The starting design is a 66-residue minibinder that rests its first two helices against the target, L-fucose mutarotase from Actinomycetes.

Target sequence: MLLHTLLHPPLLAALAASGHGGQLLLADGNYPATTIRPPHAEVIHLNLSPGVVDIDTVLRGVLDTVPLESAVLMRSPDGAAVPAHDSYRALLGPGVEVTEAERFDFYDLVRSPSVATVVATADTRICANLLITIGVRTPST

Starting binder: GPEEALRKKLRIFAKEYKSWVERRGLEPENEEAFQEVVQLAADSGYLSRETLNENRDFILEVVAAN

Computed backbone of the complex, before any changes:
Amino acid sequence: MLLHTLLHPPLLAALAASGHGGQLLLADGNYPATTIRPPHAEVIHLNLSPGVVDIDTVLRGVLDTVPLESAVLMRSPDGAAVPAHDSYRALLGPGVEVTEAERFDFYDLVRSPSVATVVATADTRICANLLITIGVRTPST
Amino acid sequence: GPEEALRKKLRIFAKEYKSWVERRGLEPENEEAFQEVVQLAADSGYLSRETLNENRDFILEVVAAN
Repeated sequence: MLLHTLLHPPLLAALAASGHGGQLLLADGNYPATTIRPPHAEVIHLNLSPGVVDIDTVLRGVLDTVPLESAVLMRSPDGAAVPAHDSYRALLGPGVEVTEAERFDFYDLVRSPSVATVVATADTRICANLLITIGVRTPST
Repeated sequence: GPEEALRKKLRIFAKEYKSWVERRGLEPENEEAFQEVVQLAADSGYLSRETLNENRDFILEVVAAN
């Protein structure tokens, strides 16, 4: 077993192959991963049963593996607060630029050629989708 | 009821459609813009293309009212 928090071989390979500006969608259980993604994007299934696994668990593993520079949150269609977003802001910290997109704008962002990977999770939270962008590893680290 | 649930979904669609076209500098009546967002909604399973096209006038009325 690896001495690392992220163990999933396909996801480790996807992160290792990604570079600066490469994007991943961490999709909630309701996200239409088969229809709304770029055709070249790999879909990695981490959806065993409801909540196993959630996006916070995946995000923690990603943060231990690659630097992030930005993230996009999906606004709810009716403007309601999305509790998952508070968790993401706390995990990402102040060094990551966080923006929000309306639902259909979010779908357009996920169709970008820069999106190489869709991680299909079993997160049961509504509008919990998170689009992340890989940043630069600095030489002093 | 079913008709009220549909009208609620159509109003939500109209607000999101308005934001989508405004960000792109497009008019809400632009047919290509309407069909693009209709396709996004259909691909997401939110509403069918047929339902959205049948209610185009109502959607545009909601956009104009907001």

Every structure here is computed, and the effect of each replacement is inferred from a predicted interface rather than measured.

The binder's Phe13, Trp20, Val37, Leu40 and Ala41 gather around Phe104, on a target helix. Nearby, the binder's Glu16 pairs with target Arg103, while its Arg23 and Arg24 meet the acidic patch of target Asp105 and Asp108.

## Mutant 1

Q: Which word fits the predicted binding of Tyr46→Leu: stronger or weaker?

A: Weaker. Tyr46, in a binder loop, lies against target Arg103, and with leucine there is no reliable pose. An aromatic face may suit arginine's flat, charged end better than a branched aliphatic chain does. The starting design remains the current lead.

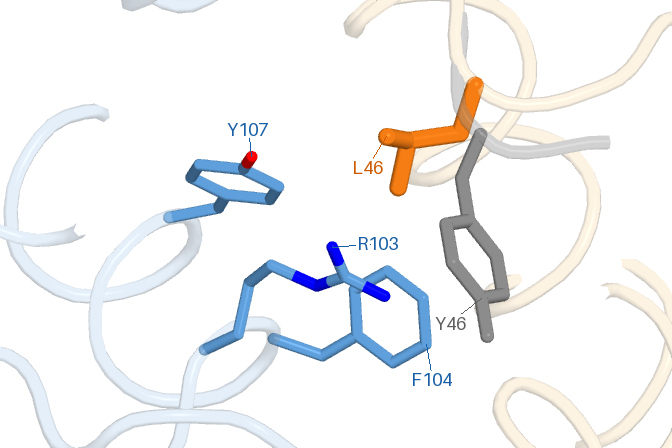
Tyr46→Leu beside target Arg103, Phe104 and Tyr107, with the old side chain gray, the new one orange and the target's residues blue. Throughout, dashed lines are the polar contacts of just the one model drawn; only those that persist from model to model count as bonds in the text.

## Mutant 2

Q: After Phe13→Tyr/Ala41→Gly/Ser44→Arg, does predicted binding go down?

A: Yes, it goes down, and the placement becomes uncertain. Binder Phe13 and Ala41 touch target Phe104, and Ser44 touches target Tyr107. An added hydroxyl, a helix-loosening glycine or a positive charge near target Arg103 could each be responsible.

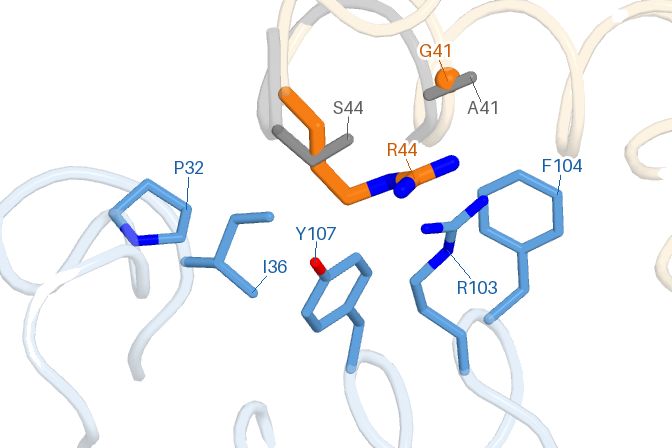
Ser44→Arg and Ala41→Gly with target Pro32, Arg103, Phe104 and Tyr107.

## Mutant 3

Q: Does Arg23→Asn/Leu40→Arg/Ala41→Tyr weaken or strengthen the modelled association?

A: It weakens it, leaving no dependable pose. Binder Arg23 gives up its salt bridge to target Asp105, while charge and bulk arrive at positions facing target Phe104. Their effects cannot be separated here.

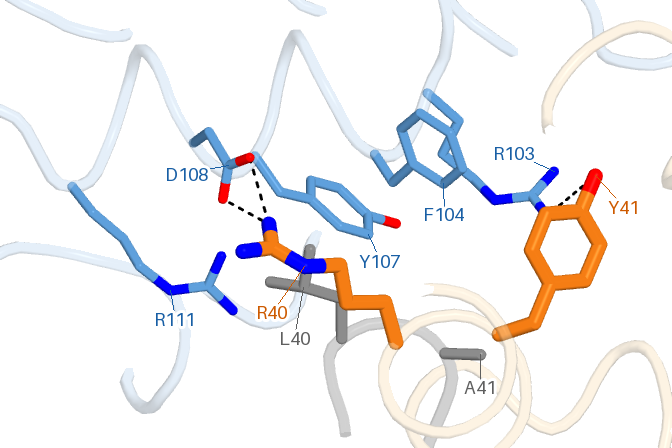
Leu40→Arg and Ala41→Tyr with target Phe104, Tyr107 and Arg111.

## Mutant 4

Q: What does Leu40→Met do to predicted binding?

A: It strengthens it. On the binder's second helix, leucine touches target Phe104 and Arg111; methionine keeps these and reaches Tyr107 and Asp108 too. Its longer, flexible chain probably fits this surface better. Binder Asp43 also settles against target Thr35. This mutant becomes the current lead.

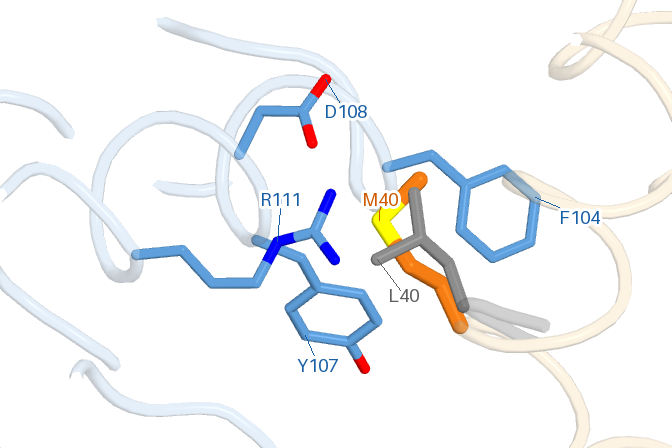
Leu40→Met with target Phe104, Tyr107, Asp108 and Arg111.

## Mutant 5

Q: How does Phe13→Leu/Arg23→Tyr/Glu36→Arg change predicted affinity?

A: It probably lowers it sharply, and no clear pose emerges. In the current lead, binder Phe13 touches target Phe104, Arg23 pairs with target Asp105, and Glu36 pairs with target Arg111 despite lying near acidic Asp108. Losing the ring and these charge pairs together may be too much.

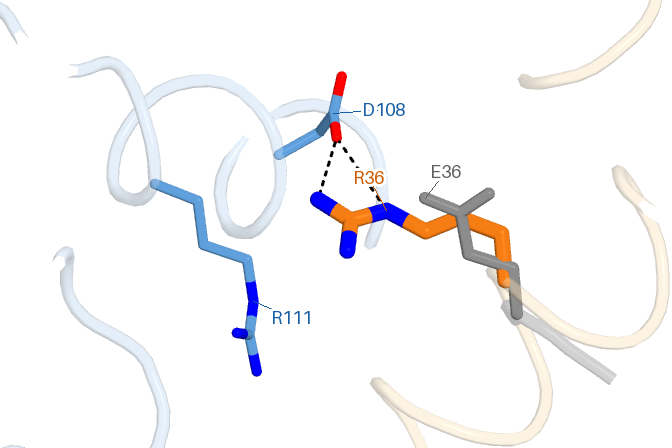
Glu36→Arg with target Asp108 and Arg111.

## Mutant 6

Q: True or false: Ser44→Asp/Val63→Ile/Asn66→Ser strengthens predicted binding.

A: True, it improves greatly. Binder Ser44 only rests against target Tyr107. Aspartate also hydrogen-bonds to that tyrosine, forms a salt bridge with target Arg103 and touches Pro32, although binder Asp43 loses its backbone hydrogen bond to target Thr35.

Binder positions 63 and 66 make no lasting target contact, so Asp44 is the likeliest cause, though it is not tested alone. All three replacements enter the current lead.

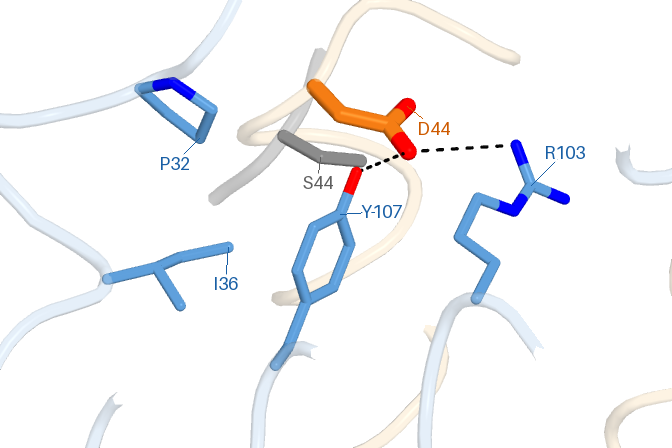
Ser44→Asp with target Pro32, Arg103 and Tyr107.

## Mutant 7

Q: Is predicted binding stronger or weaker with Arg23→Asn?

A: Neither; it is about equal. On the binder's first helix, a salt bridge to target Asp105 gives way to a hydrogen bond with the same residue, so a neutral polar group seems adequate here. The current lead keeps arginine.

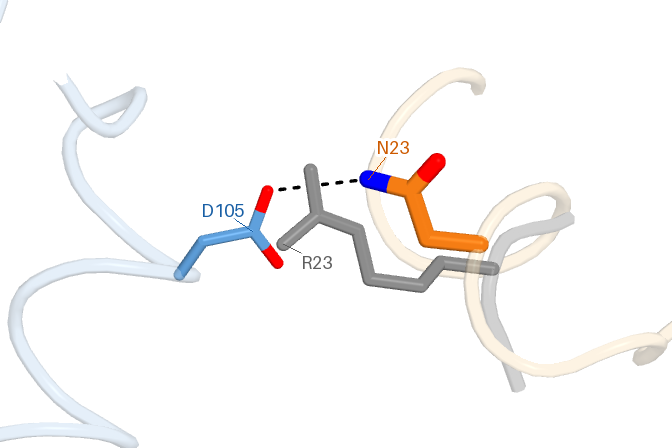
Arg23→Asn with target Asp105.

## Mutant 8

Q: Does the computed binding fall after Glu36→Lys/Ala41→Val/Tyr46→Trp?

A: Yes, it falls steeply, with no trustworthy pose. The binder's charge reverses beside target Arg111, and larger side chains replace those against target Phe104 and Arg103. Repulsion or crowding could explain the drop.

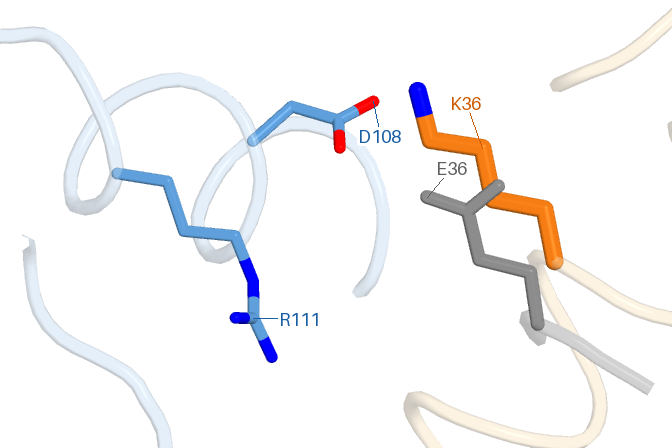
Glu36→Lys with target Asp108 and Arg111.

## Mutant 9

Q: Is Ser19→Asn expected to weaken or strengthen the association?

A: To strengthen it. Ser19, on the binder's first helix, hydrogen-bonds to Glu102 in a target loop. Asparagine keeps that bond and also packs against the glutamate, plausibly through its greater reach. Binder Trp20 gains packing with target Asp108 too. Asn19 joins the current lead.

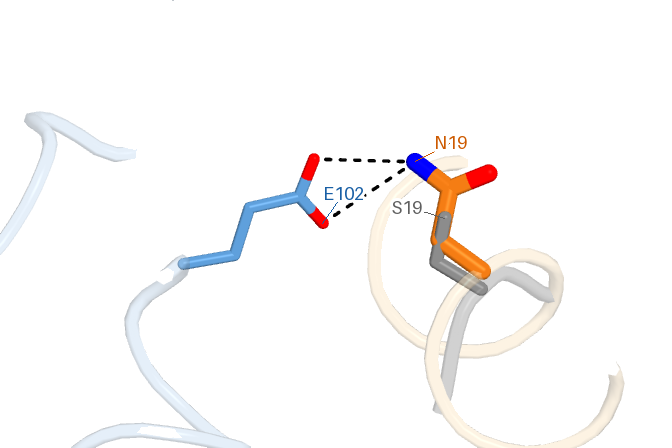
Ser19→Asn with target Glu102.

## Mutant 10

Q: What does Arg23→Gln/Glu36→Asn/Asp44→Glu do to modelled binding?

A: It weakens it greatly. Binder Arg23, now bridging to target Glu102 and Asp105, becomes a glutamine with only a hydrogen bond to Asp105. Binder Asn36 merely grazes target Arg111, while Glu44 preserves aspartate's contacts. The lost charge pairs are the likelier cause, although the longer acid may also carry a cost.

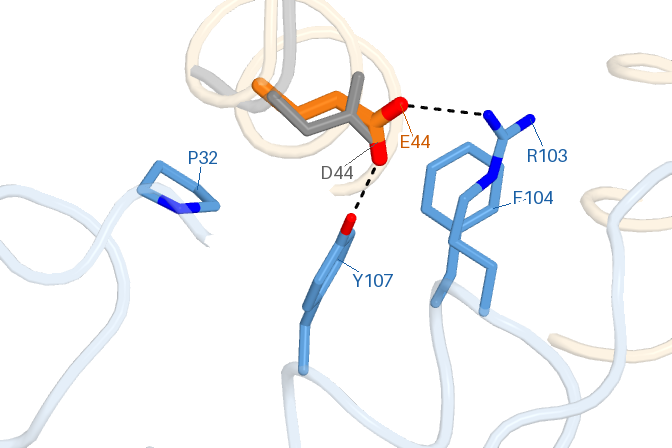
Asp44→Glu with target Pro32, Arg103 and Tyr107.

## Mutant 11

Q: How is Glu16→Asp/Asn19→Gln/Glu36→Asp predicted to change affinity?

A: It probably lowers it severely, and the pose is unresolved. Each replacement keeps its chemistry but changes length. Reach may therefore matter where binder positions 16, 19 and 36 meet target Arg103, Glu102 and Arg111, respectively.

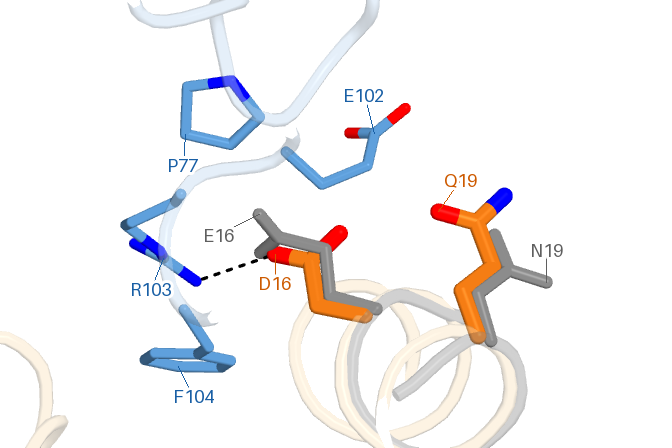
Glu16→Asp and Asn19→Gln with target Pro77, Glu102 and Arg103.

## Mutant 12

Q: True or false: Phe13→Asn/Glu16→Gln/Asp43→Lys strengthens computed binding.

A: False; it gets much weaker, without a convincing pose. The binder loses a ring against target Phe104 and the charge paired with target Arg103, and its residue beside target Thr35 and Ile36 turns positive. Any of these might contribute.

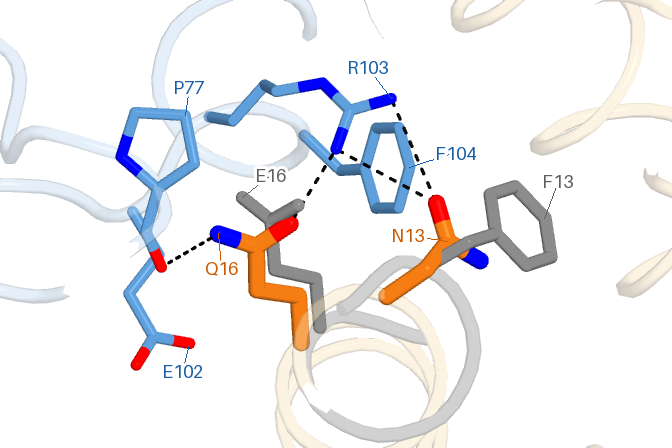
Glu16→Gln and Phe13→Asn with target Pro77, Arg103 and Phe104.

## Mutant 13

Q: Stronger or weaker: which describes the prediction for Glu36→Arg/Met40→Pro/Ala41→Asn?

A: Much weaker, and the binder shifts. Its Arg36 pairs with target Asp108 but sits near like-charged Arg111, and its Asn41 leaves target Phe104 to hydrogen-bond with Arg103 and Tyr107. Binder Pro40 abandons methionine's packing, only brushes target Pro32 and may distort the helix. Binder Glu16, Asn19 and Trp20 lose some packing too, so the new polar contacts apparently cannot compensate.

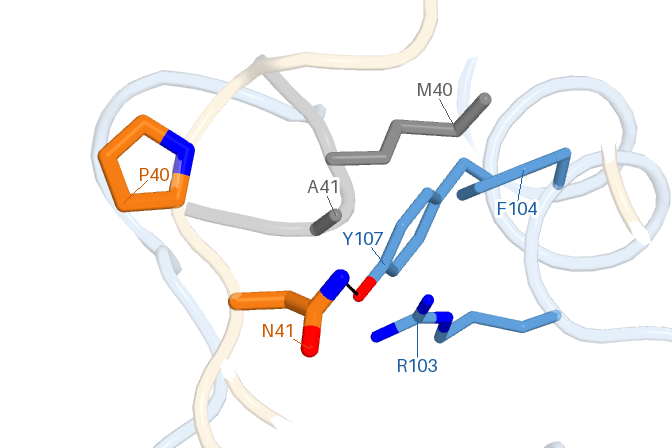
Met40→Pro and Ala41→Asn with target Arg103, Phe104 and Tyr107, the old binder laid onto the new pose.

## Mutant 14

Q: After Ile12→Ala/Glu16→Lys/Glu36→Lys, is binding expected to drop?

A: Yes, heavily, and the binder finds no definite position. Its side chain against target Pro77 shrinks, and lysines replace the acids paired with target Arg103 and Arg111, probably turning attraction into repulsion.

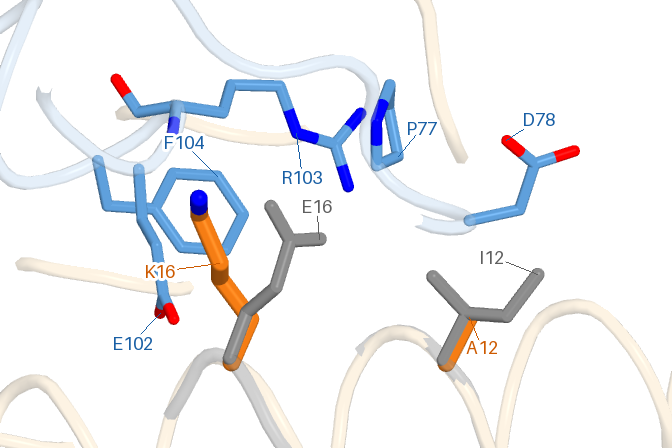
Glu16→Lys and Ile12→Ala with target Pro77, Arg103 and Phe104, the mutant laid onto the earlier design's pose.

## Mutant 15

Q: Does Arg23→Leu weaken or strengthen the predicted association?

A: It weakens it greatly. Binder Arg23 pairs with target Glu102 and Asp105, despite nearby Arg75, whereas leucine hardly reaches Asp105. Since asparagine holds level in an earlier lead, this position seems to need a polar partner for the acids, though not necessarily a charge.

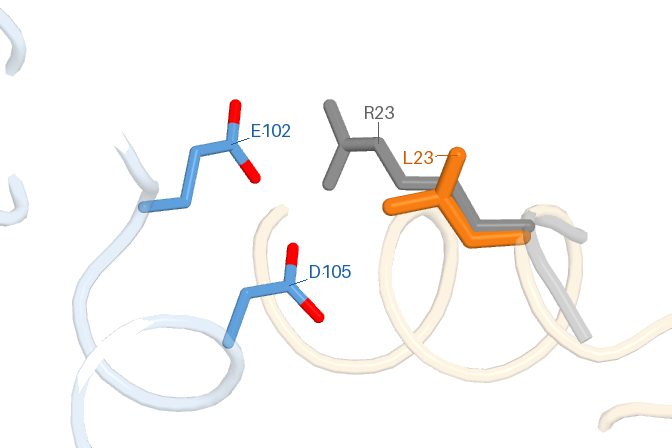
Arg23→Leu with target Glu102 and Asp105.

## Mutant 16

Q: What does Ile12→Pro/Met40→Ser/Ala41→Leu do to computed binding?

A: It weakens it severely, leaving the pose in doubt. Proline enters the binder's first helix opposite target Pro77, serine removes methionine's reach across target Phe104, Tyr107 and Arg111, and leucine may crowd Phe104. No single cause can be picked out.

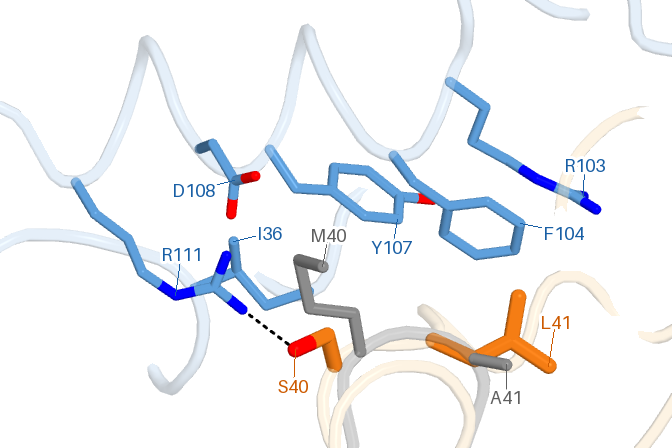
Met40→Ser and Ala41→Leu with target Phe104, Tyr107 and Arg111.

## Mutant 17

Q: How does Val37→Ser change expected affinity?

A: It probably lowers it a great deal. Serine, on the binder's second helix, still touches target Phe104, but binder Arg24 loses its salt bridges to target Asp105 and Asp108. Binder Met40 trades target Arg111 for Ile36, and Asp43 gains contacts with target Pro32 and Thr35. Valine's nonpolar bulk may both cover the ring and keep the surrounding residues aligned.

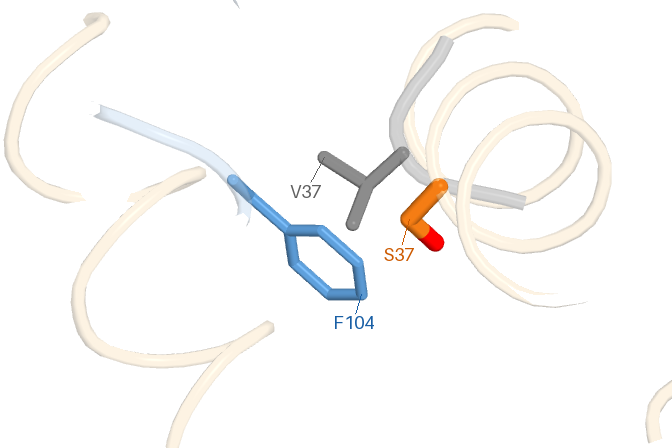
Val37→Ser with target Phe104.

## What the target favors

The best design overall is mutant 9, carrying Ser19→Asn/Leu40→Met/Ser44→Asp/Val63→Ile/Asn66→Ser. Its modelled interface is confident, and it is predicted to bind far better than the starting design.

Final binder: GPEEALRKKLRIFAKEYKNWVERRGLEPENEEAFQEVVQMAADDGYLSRETLNENRDFILEVIAAS

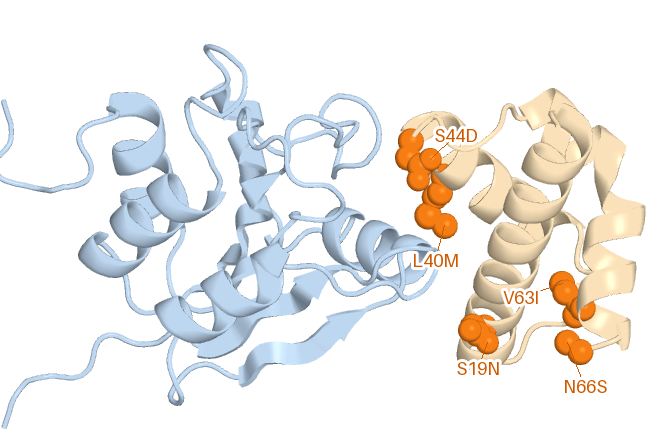
The whole final complex, with the target pale blue, the binder pale orange and the side chains that differ from the start as orange spheres.

The predictions favor a nonpolar cradle around target Phe104, formed by binder Phe13, Trp20, Val37, Met40 and Ala41, with Ile12 against target Pro77. Single replacements support valine over serine at 37, methionine over leucine at 40, and tyrosine over leucine at 46, beside target Arg103.

Around that center, they favor matched polar partners: binder Glu16 and Asp44 for target Arg103, Glu36 for target Arg111, Asn19 for target Glu102, and Arg24 for target Asp105 and Asp108. Binder position 23 appears to accept arginine or asparagine.

The clearest things to avoid are leucine at 23 or 46 and serine at 37. Positive charges at 16, 36 or 44, more bulk at 41 and prolines within the helices also accompany weaker predicted binding, but only in combined mutants, so those cautions are less certain.